# Substitutions in a nanobody against a Nonomuraea fasciclin domain-containing protein

The target was a fasciclin domain-containing protein from Nonomuraea, or possibly one domain of it: MADQQVVAAMAGIPELSTFVSAINQASYAATFDTSRDITVFAPVNDAFDKLPEGRLDKWLGDREALISLLGYHVVQGRKTPADLADAKLTTRQTGTITAKTTDDTITLNGEAEVTCPDIRTANATVYLIDTVLDPPS

The starting binder was a nanobody of 119 residues: QVQLVESGGGLVQPGGSLRLSCAASGSGFKIYWMGWYRQAPGEQRESVASMFRGGSIYYADSVKGRFTISRDNAKNTVALQMNSLKPEDTAVYYCHAFTKRDGRYKDYWGQGTQVTVSS

Here is the predicted structure of the unmutated complex.
């Protein structure tokens, strides 16, 4: 993983298959793989499986909405777990993620919990999350 | 299970046209996007065109203005009209669909159809 570009690394994680499919479908893989030193908050398949049908159609059924969603999960710079203790992060979608750590648990926007932190790839650090982050309008 | 059935490939001279068709069959699934990838020998598979459930369309830069994707939602069918074909369009073209069935997401691929553009 540490010597793979981020999309290839995530493709090796079975729990990220939906997120990877979305990246490839939006033709966003090159953007992810050519970016230097980014942080990716990657929702696991269970995070997608819990979404109501209307929300799925909003994001997965429209390419521009999908691109916005994917960009909201990406932050410039490699963020360590310490960096996420109490932070406001500007995403590639331009909206902000609030990160806070309580009892060694990192939470994003007060709702998404990091389930596997600090997965390092050649160009990115990946955090698995249990909730799809909702881009601000 | 979902099955994707492709048709319409073949040999054509440069500047010619072909129309590919793909139908998704089966029951109990919802399609979020459906479209076409292609792969030339020794190259990676690349997305060519796709249709999202909401109607938005993607085209690769190399085919914009020459290829047109269309769909028939009643038949779960997409077609790719390929005009002004060039030798660099030579590849195996794969139909692809991303679906949800029984609460799970899955990618399905056709077997591929050869498109050859040569004088």

The site was mostly helical. Target Thr18, Phe48, Leu56 and Leu60 formed a largely nonpolar patch, bordered by acidic Glu53 and Asp57, that met the binder's CDR1 and CDR3 loops. CDR2 faced target Gln25, Ser27 and Gly61 through Arg63. Numbering is sequential along each chain and follows no antibody scheme.

All structures and binding effects were predicted from computed models rather than measured. Each step modified the parent, meaning the best design so far.

Step 1. Y32L+G54I+Y58S+Y105L altered all three loops. Binder Tyr32 and Tyr105 had covered target Leu56 and Leu60, while binder Gly54 and Tyr58 hydrogen-bonded to target Gly61 and Ser27, respectively. With the parent as the baseline, the set sharply lowered predicted affinity. No reliable pose emerged. Lost aromatic packing was a plausible cause, though no single substitution could be blamed.

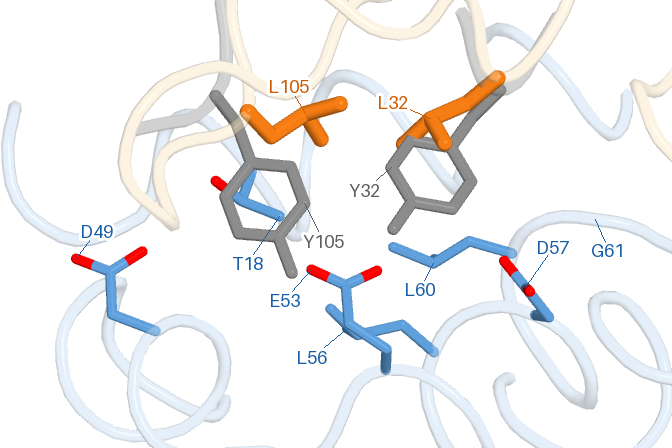
Y105L and Y32L on the parent's pose near target Thr18, Leu56 and Leu60, with old side chains gray, new ones orange and target residues blue. In every panel, a dashed line is a polar contact in that particular model; only those that persist from model to model count as bonds in the text.

Step 2. S50D replaced a CDR2 serine that hydrogen-bonded to target Gln25. The change hurt predicted binding badly. The complex could not be modelled with confidence; a carboxylate may have been costly to strip of water there.

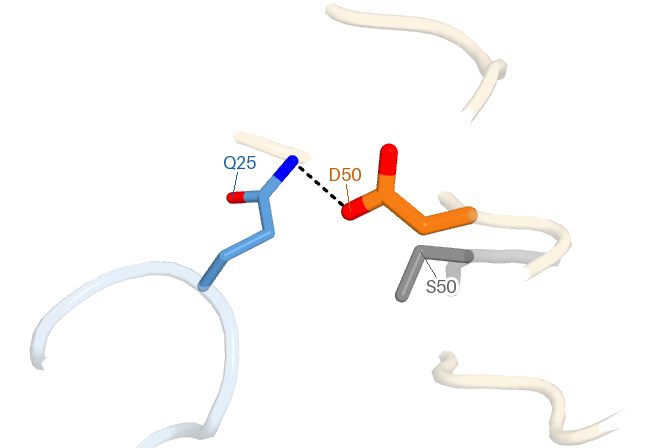
S50D beside target Gln25.

Step 3. F52D+Y58N exchanged two CDR2 rings for small polar groups. Binder Phe52 had rested against target Gln25, Gly61 through Arg63, and Leu66, and binder Tyr58 against target Ser27 and Arg63. The pair was predicted to be a major setback. It gave no dependable pose, perhaps because neither group could cover as much surface as a ring.

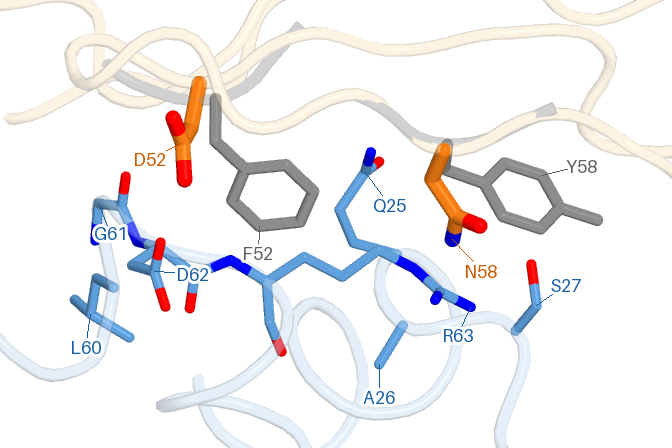
F52D and Y58N on the parent's pose, with target Gln25, Ser27 and Arg63.

Step 4. Y32R+S56P+F98M+Y105F changed both binder tyrosines over the nonpolar patch, along with Ser56, which bonded to the backbone of target Arg63, and Phe98, which touched target Ser21. With these introduced, binding was expected to weaken greatly. No convincing complex formed. Charge beside the target's leucines may have contributed, but the effects were not separable.

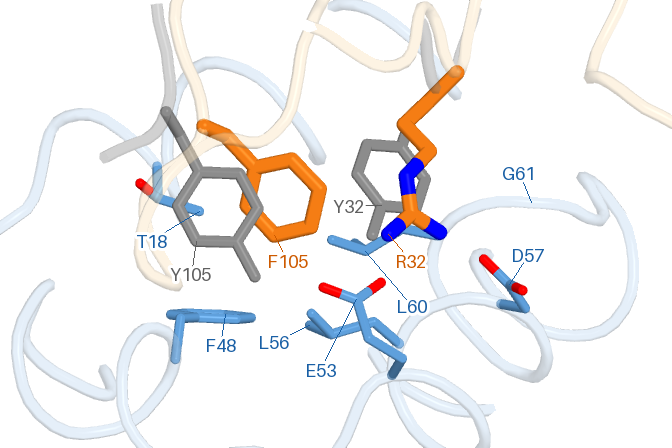
Y105F and Y32R on the parent's pose, near target Phe48, Glu53, Leu56 and Leu60.

Step 5. S56T added a methyl group to binder Ser56, the hydrogen-bond partner of the target Arg63 backbone. Relative to the parent, it lowered computed affinity steeply. The pose became uncertain, suggesting that this part of CDR2 accommodated a larger side chain poorly.

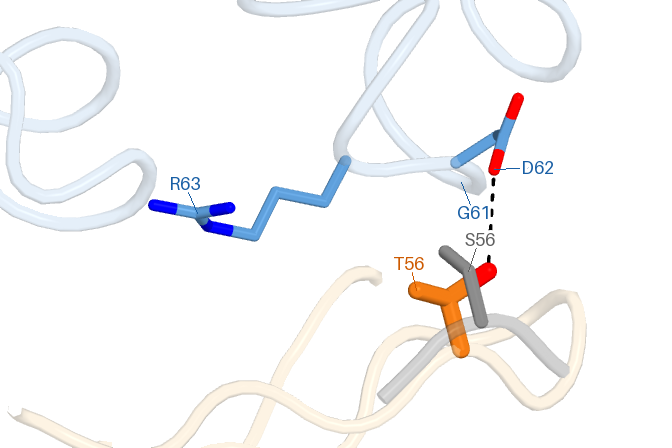
S56T beside target Gly61, Asp62 and Arg63.

Step 6. Y105F removed the hydroxyl from a CDR3 ring lying against target Thr18, Phe48, Leu56 and Leu60. The change helped predicted binding and was carried forward. Binder Phe105 kept the same neighbors, so it probably preserved the packing while avoiding burial of a polar group. The loss in step 4 therefore likely involved the accompanying substitutions.

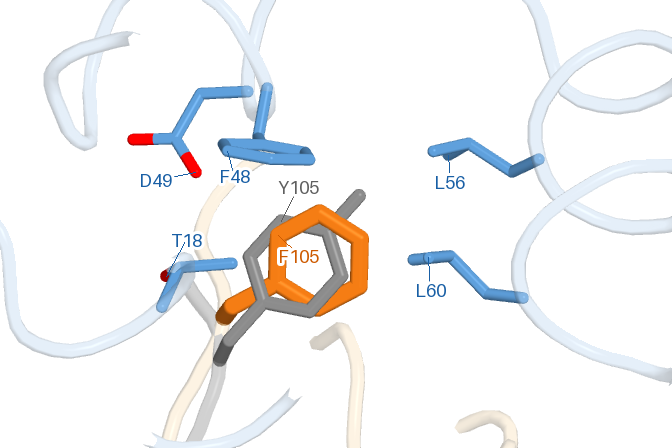
Y105F among target Thr18, Phe48, Leu56 and Leu60.

Step 7. Y32V+W33L+I57Q+F105W altered the binder's Tyr32 and Phe105 on the nonpolar patch, its Trp33 against target Ser21, Ala22, Gln25 and Leu60, and its Ile57, which grazed target Arg63. The set was likely a severe setback. No trustworthy pose remained; shrinking two aromatic residues while enlarging another may have spoiled the fit.

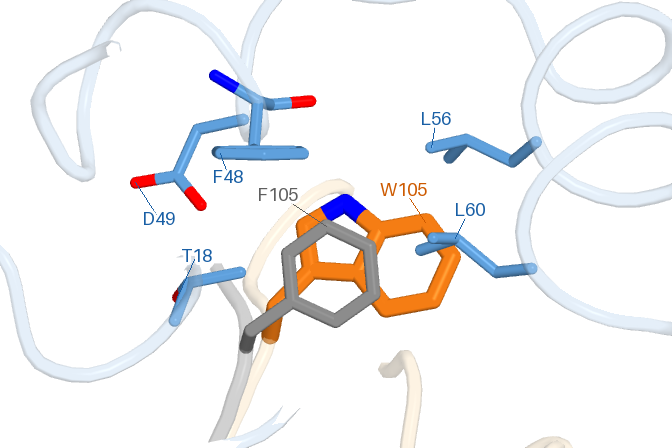
F105W on the parent's pose, with target Thr18, Phe48, Leu56 and Leu60.

Step 8. G103L placed a side chain on a CDR3 glycine that only brushed target Asp49. With leucine there, binding was predicted to weaken drastically. The binder could not be placed reliably. So slight a contact did not explain the loss, although the loop may have needed glycine's backbone freedom.

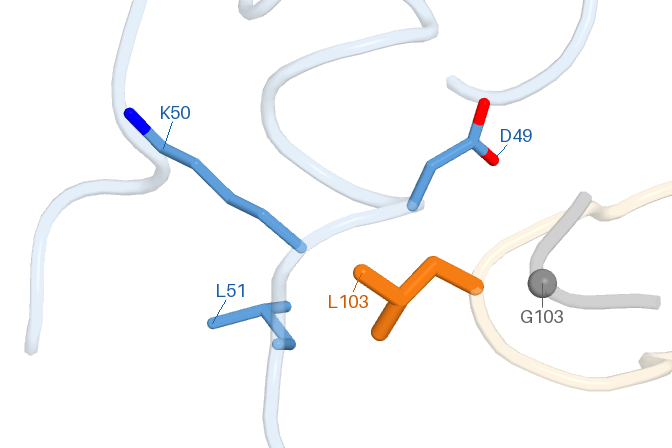
G103L on the parent's pose, near target Asp49, Lys50 and Leu51.

Step 9. F52H+G54E+F98S+F105K made four binder positions more polar. Phe52 and Gly54 had both met target Gly61, Phe98 had touched target Thr18 and Ser21, and Phe105 had occupied the nonpolar patch. Against the parent, the set greatly lowered predicted affinity. It yielded no credible pose, plausibly because so much hydrophobic surface was removed at once.

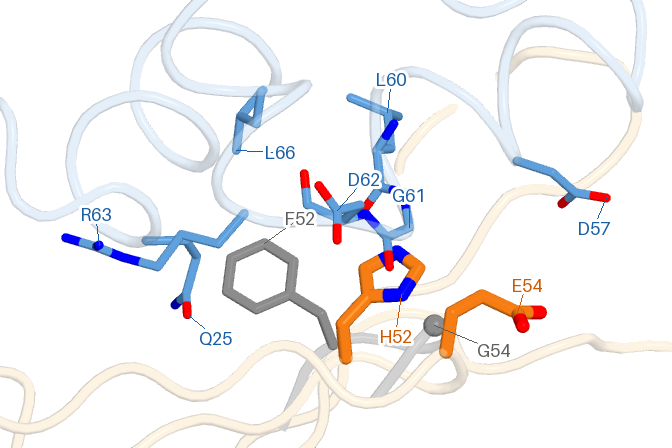
F52H and G54E on the parent's pose, with target Gln25, Asp57, Gly61 and Asp62.

Step 10. K30Y+F52Y replaced binder Lys30, salt-bridged to target Glu53 and Asp57, and added a hydroxyl to the binder ring beside target Gln25. The change hurt modelled binding severely. No firm pose was available to show why, and neither substitution could be judged separately.

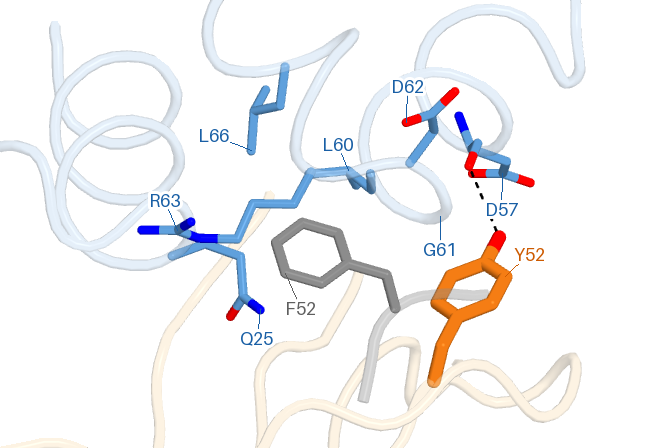
F52Y near target Gln25, Gly61, Arg63 and Leu66.

Step 11. I57V+T99V involved binder Ile57, in marginal contact with target Arg63, and Thr99 of CDR3, which had no persistent target partner. The pair was likely an improvement and entered the parent. Neither valine gained a contact, leaving the benefit unexplained. An indirect effect on loop shape was possible.

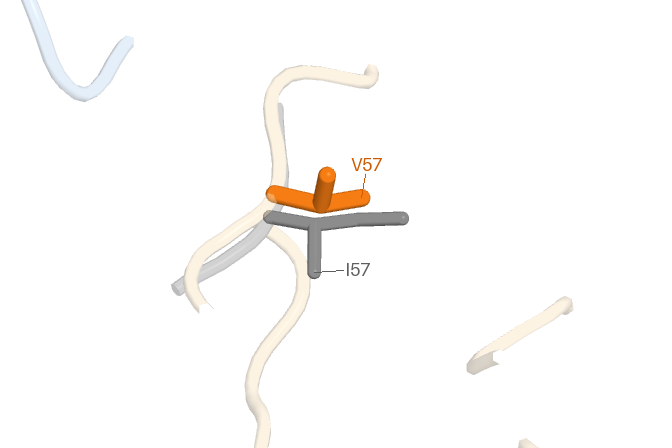
I57V, with no target residue close enough to be drawn.

Step 12. Y32L+G55Y changed binder Tyr32, which lay on target Leu56 and Leu60, and binder Gly55, which scarcely reached target Gly61. With both introduced, binding was expected to weaken markedly. The model settled on no clear pose. Loss of the flat ring, distortion of CDR2, or both could have been responsible.

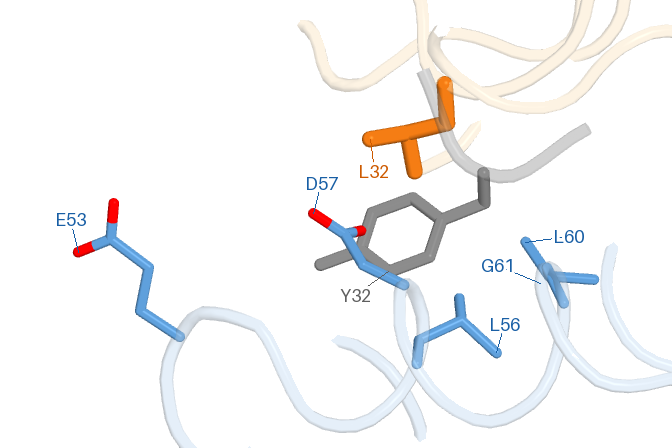
Y32L beside target Glu53, Leu56, Asp57 and Leu60.

Step 13. K30Y+F52Y+K100R+D102R joined the pair from step 10 to two CDR3 substitutions. Binder Lys30 still paired with target Glu53 and Asp57, and binder Phe52 still lay by target Gln25. Binder Lys100 touched target Leu56 and bonded to the target Asp49 backbone, whereas binder Asp102 had no lasting contact. With the parent as the baseline, the set raised predicted affinity, and all four substitutions were kept.

Binder Tyr30 lay against both acids and hydrogen-bonded to target Asp57. Binder Tyr52 retained the ring's packing and bonded to the side chain and backbone of target Gln25. Binder Arg100 bonded to the backbones of target Asp49 and Leu51, while binder Arg102 remained free. Elsewhere, binder Tyr32 and Ser56 gained contacts with target Asp57 and Asp62, respectively; binder Trp33 left target Ser21, and binder Arg53 lost its salt bridge to target Asp57. Added positive charge near an acidic surface may have offset the removal of Lys30. However, the parent had also acquired two valines since step 10, so the arginines could not take sole credit for the reversal.

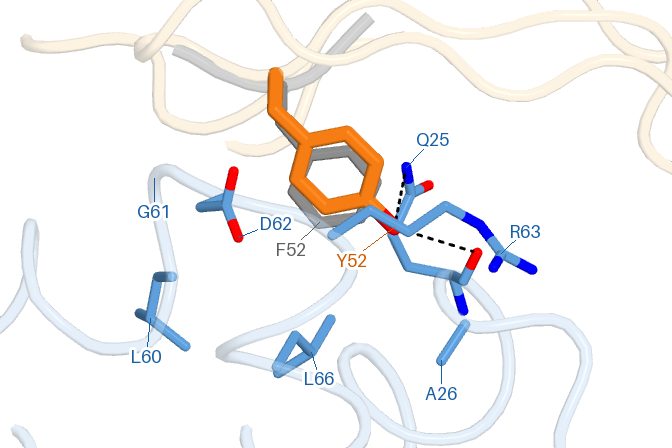
F52Y among target Gln25, Ala26, Asp62, Arg63 and Leu66.

Step 14. Y52I removed the binder ring that bonded to target Gln25 and covered target Gly61 through Arg63 and Leu66. The change hurt predicted binding greatly. No secure pose was found. Hydrophobicity alone was apparently insufficient, since isoleucine offered neither a flat face nor a hydroxyl.

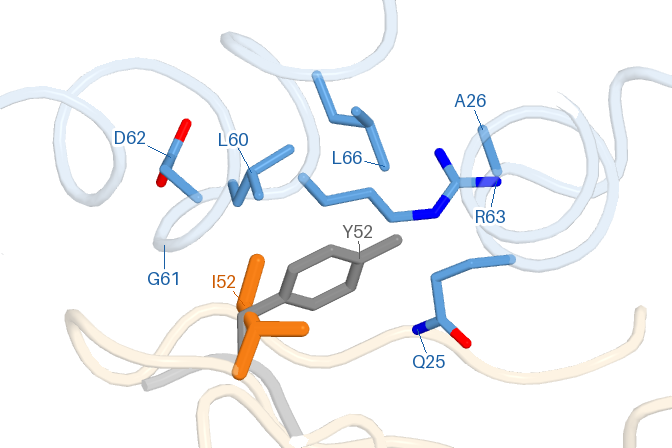
Y52I on the parent's pose, near target Gln25, Gly61, Arg63 and Leu66.

Step 15. S50D was tried in the current parent, where binder Ser50 still bonded to target Gln25. It was likely a setback, though milder than in step 2. The aspartate kept the hydrogen bond and pressed against Gln25, and binder Arg100 reached target Leu56. However, binder Tyr32, Tyr52 and Ser56 lost contacts with target Asp57, Leu66 and Asp62, respectively. Accommodating the larger, charged group probably shifted the surrounding interface.

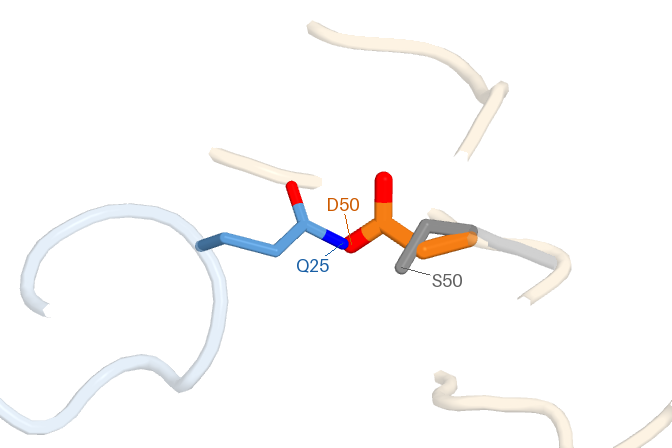
S50D with target Gln25.

Step 16. S56N+R100K changed binder Ser56, bonded to target Asp62 and the Arg63 backbone, and binder Arg100, bonded to the backbones of target Asp49 and Leu51. With both introduced, binding was predicted to weaken greatly. Binder Asn56 kept only the backbone bond, binder Lys100 traded its hydrogen bonds for contact with target Leu56, and binder Tyr32 lost target Asp57. The missing hydrogen bonds were a likely cause, though each substitution's share was unknown.

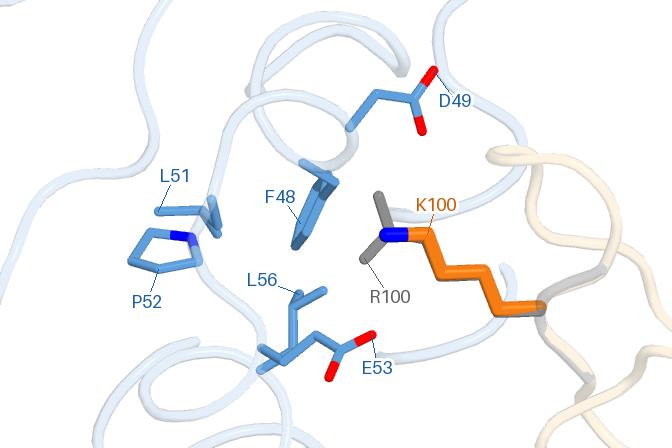
R100K near target Asp49, Leu51, Glu53 and Leu56.

The best design came from step 13 and carried K30Y+F52Y+I57V+T99V+K100R+D102R+Y105F. Its interface was modelled with confidence, and it was predicted to bind far better than the start: QVQLVESGGGLVQPGGSLRLSCAASGSGFYIYWMGWYRQAPGEQRESVASMYRGGSVYYADSVKGRFTISRDNAKNTVALQMNSLKPEDTAVYYCHAFVRRRGRFKDYWGQGTQVTVSS

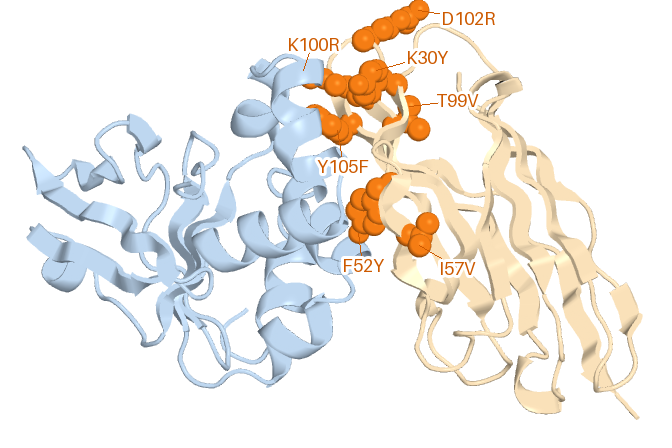
The final complex, with the target pale blue, the binder pale orange and side chains differing from the start as orange spheres.

The predictions favored an aromatic binder surface edged with hydrogen bonds. At binder position 105, phenylalanine suited the target's nonpolar patch better than tyrosine, the only gain traced to a single substitution. Position 52 called for a ring beside target Gln25. Binder Tyr32, Trp33, Tyr58 and Phe98 supplied further packing and appeared worth keeping, although they were replaced only in combinations. Binder Tyr30 and Tyr52 were favored only alongside Val57, Val99, Arg102 and Arg100, whose guanidinium group was well suited to the target's backbone carbonyls.

The predictions also favored small binder residues: serine at 50 for target Gln25, serine at 56 for target Asp62 and Arg63, and glycine at 103. They argued against enlarging these residues, placing aspartate at 50, or exchanging the interface rings for aliphatic or charged side chains.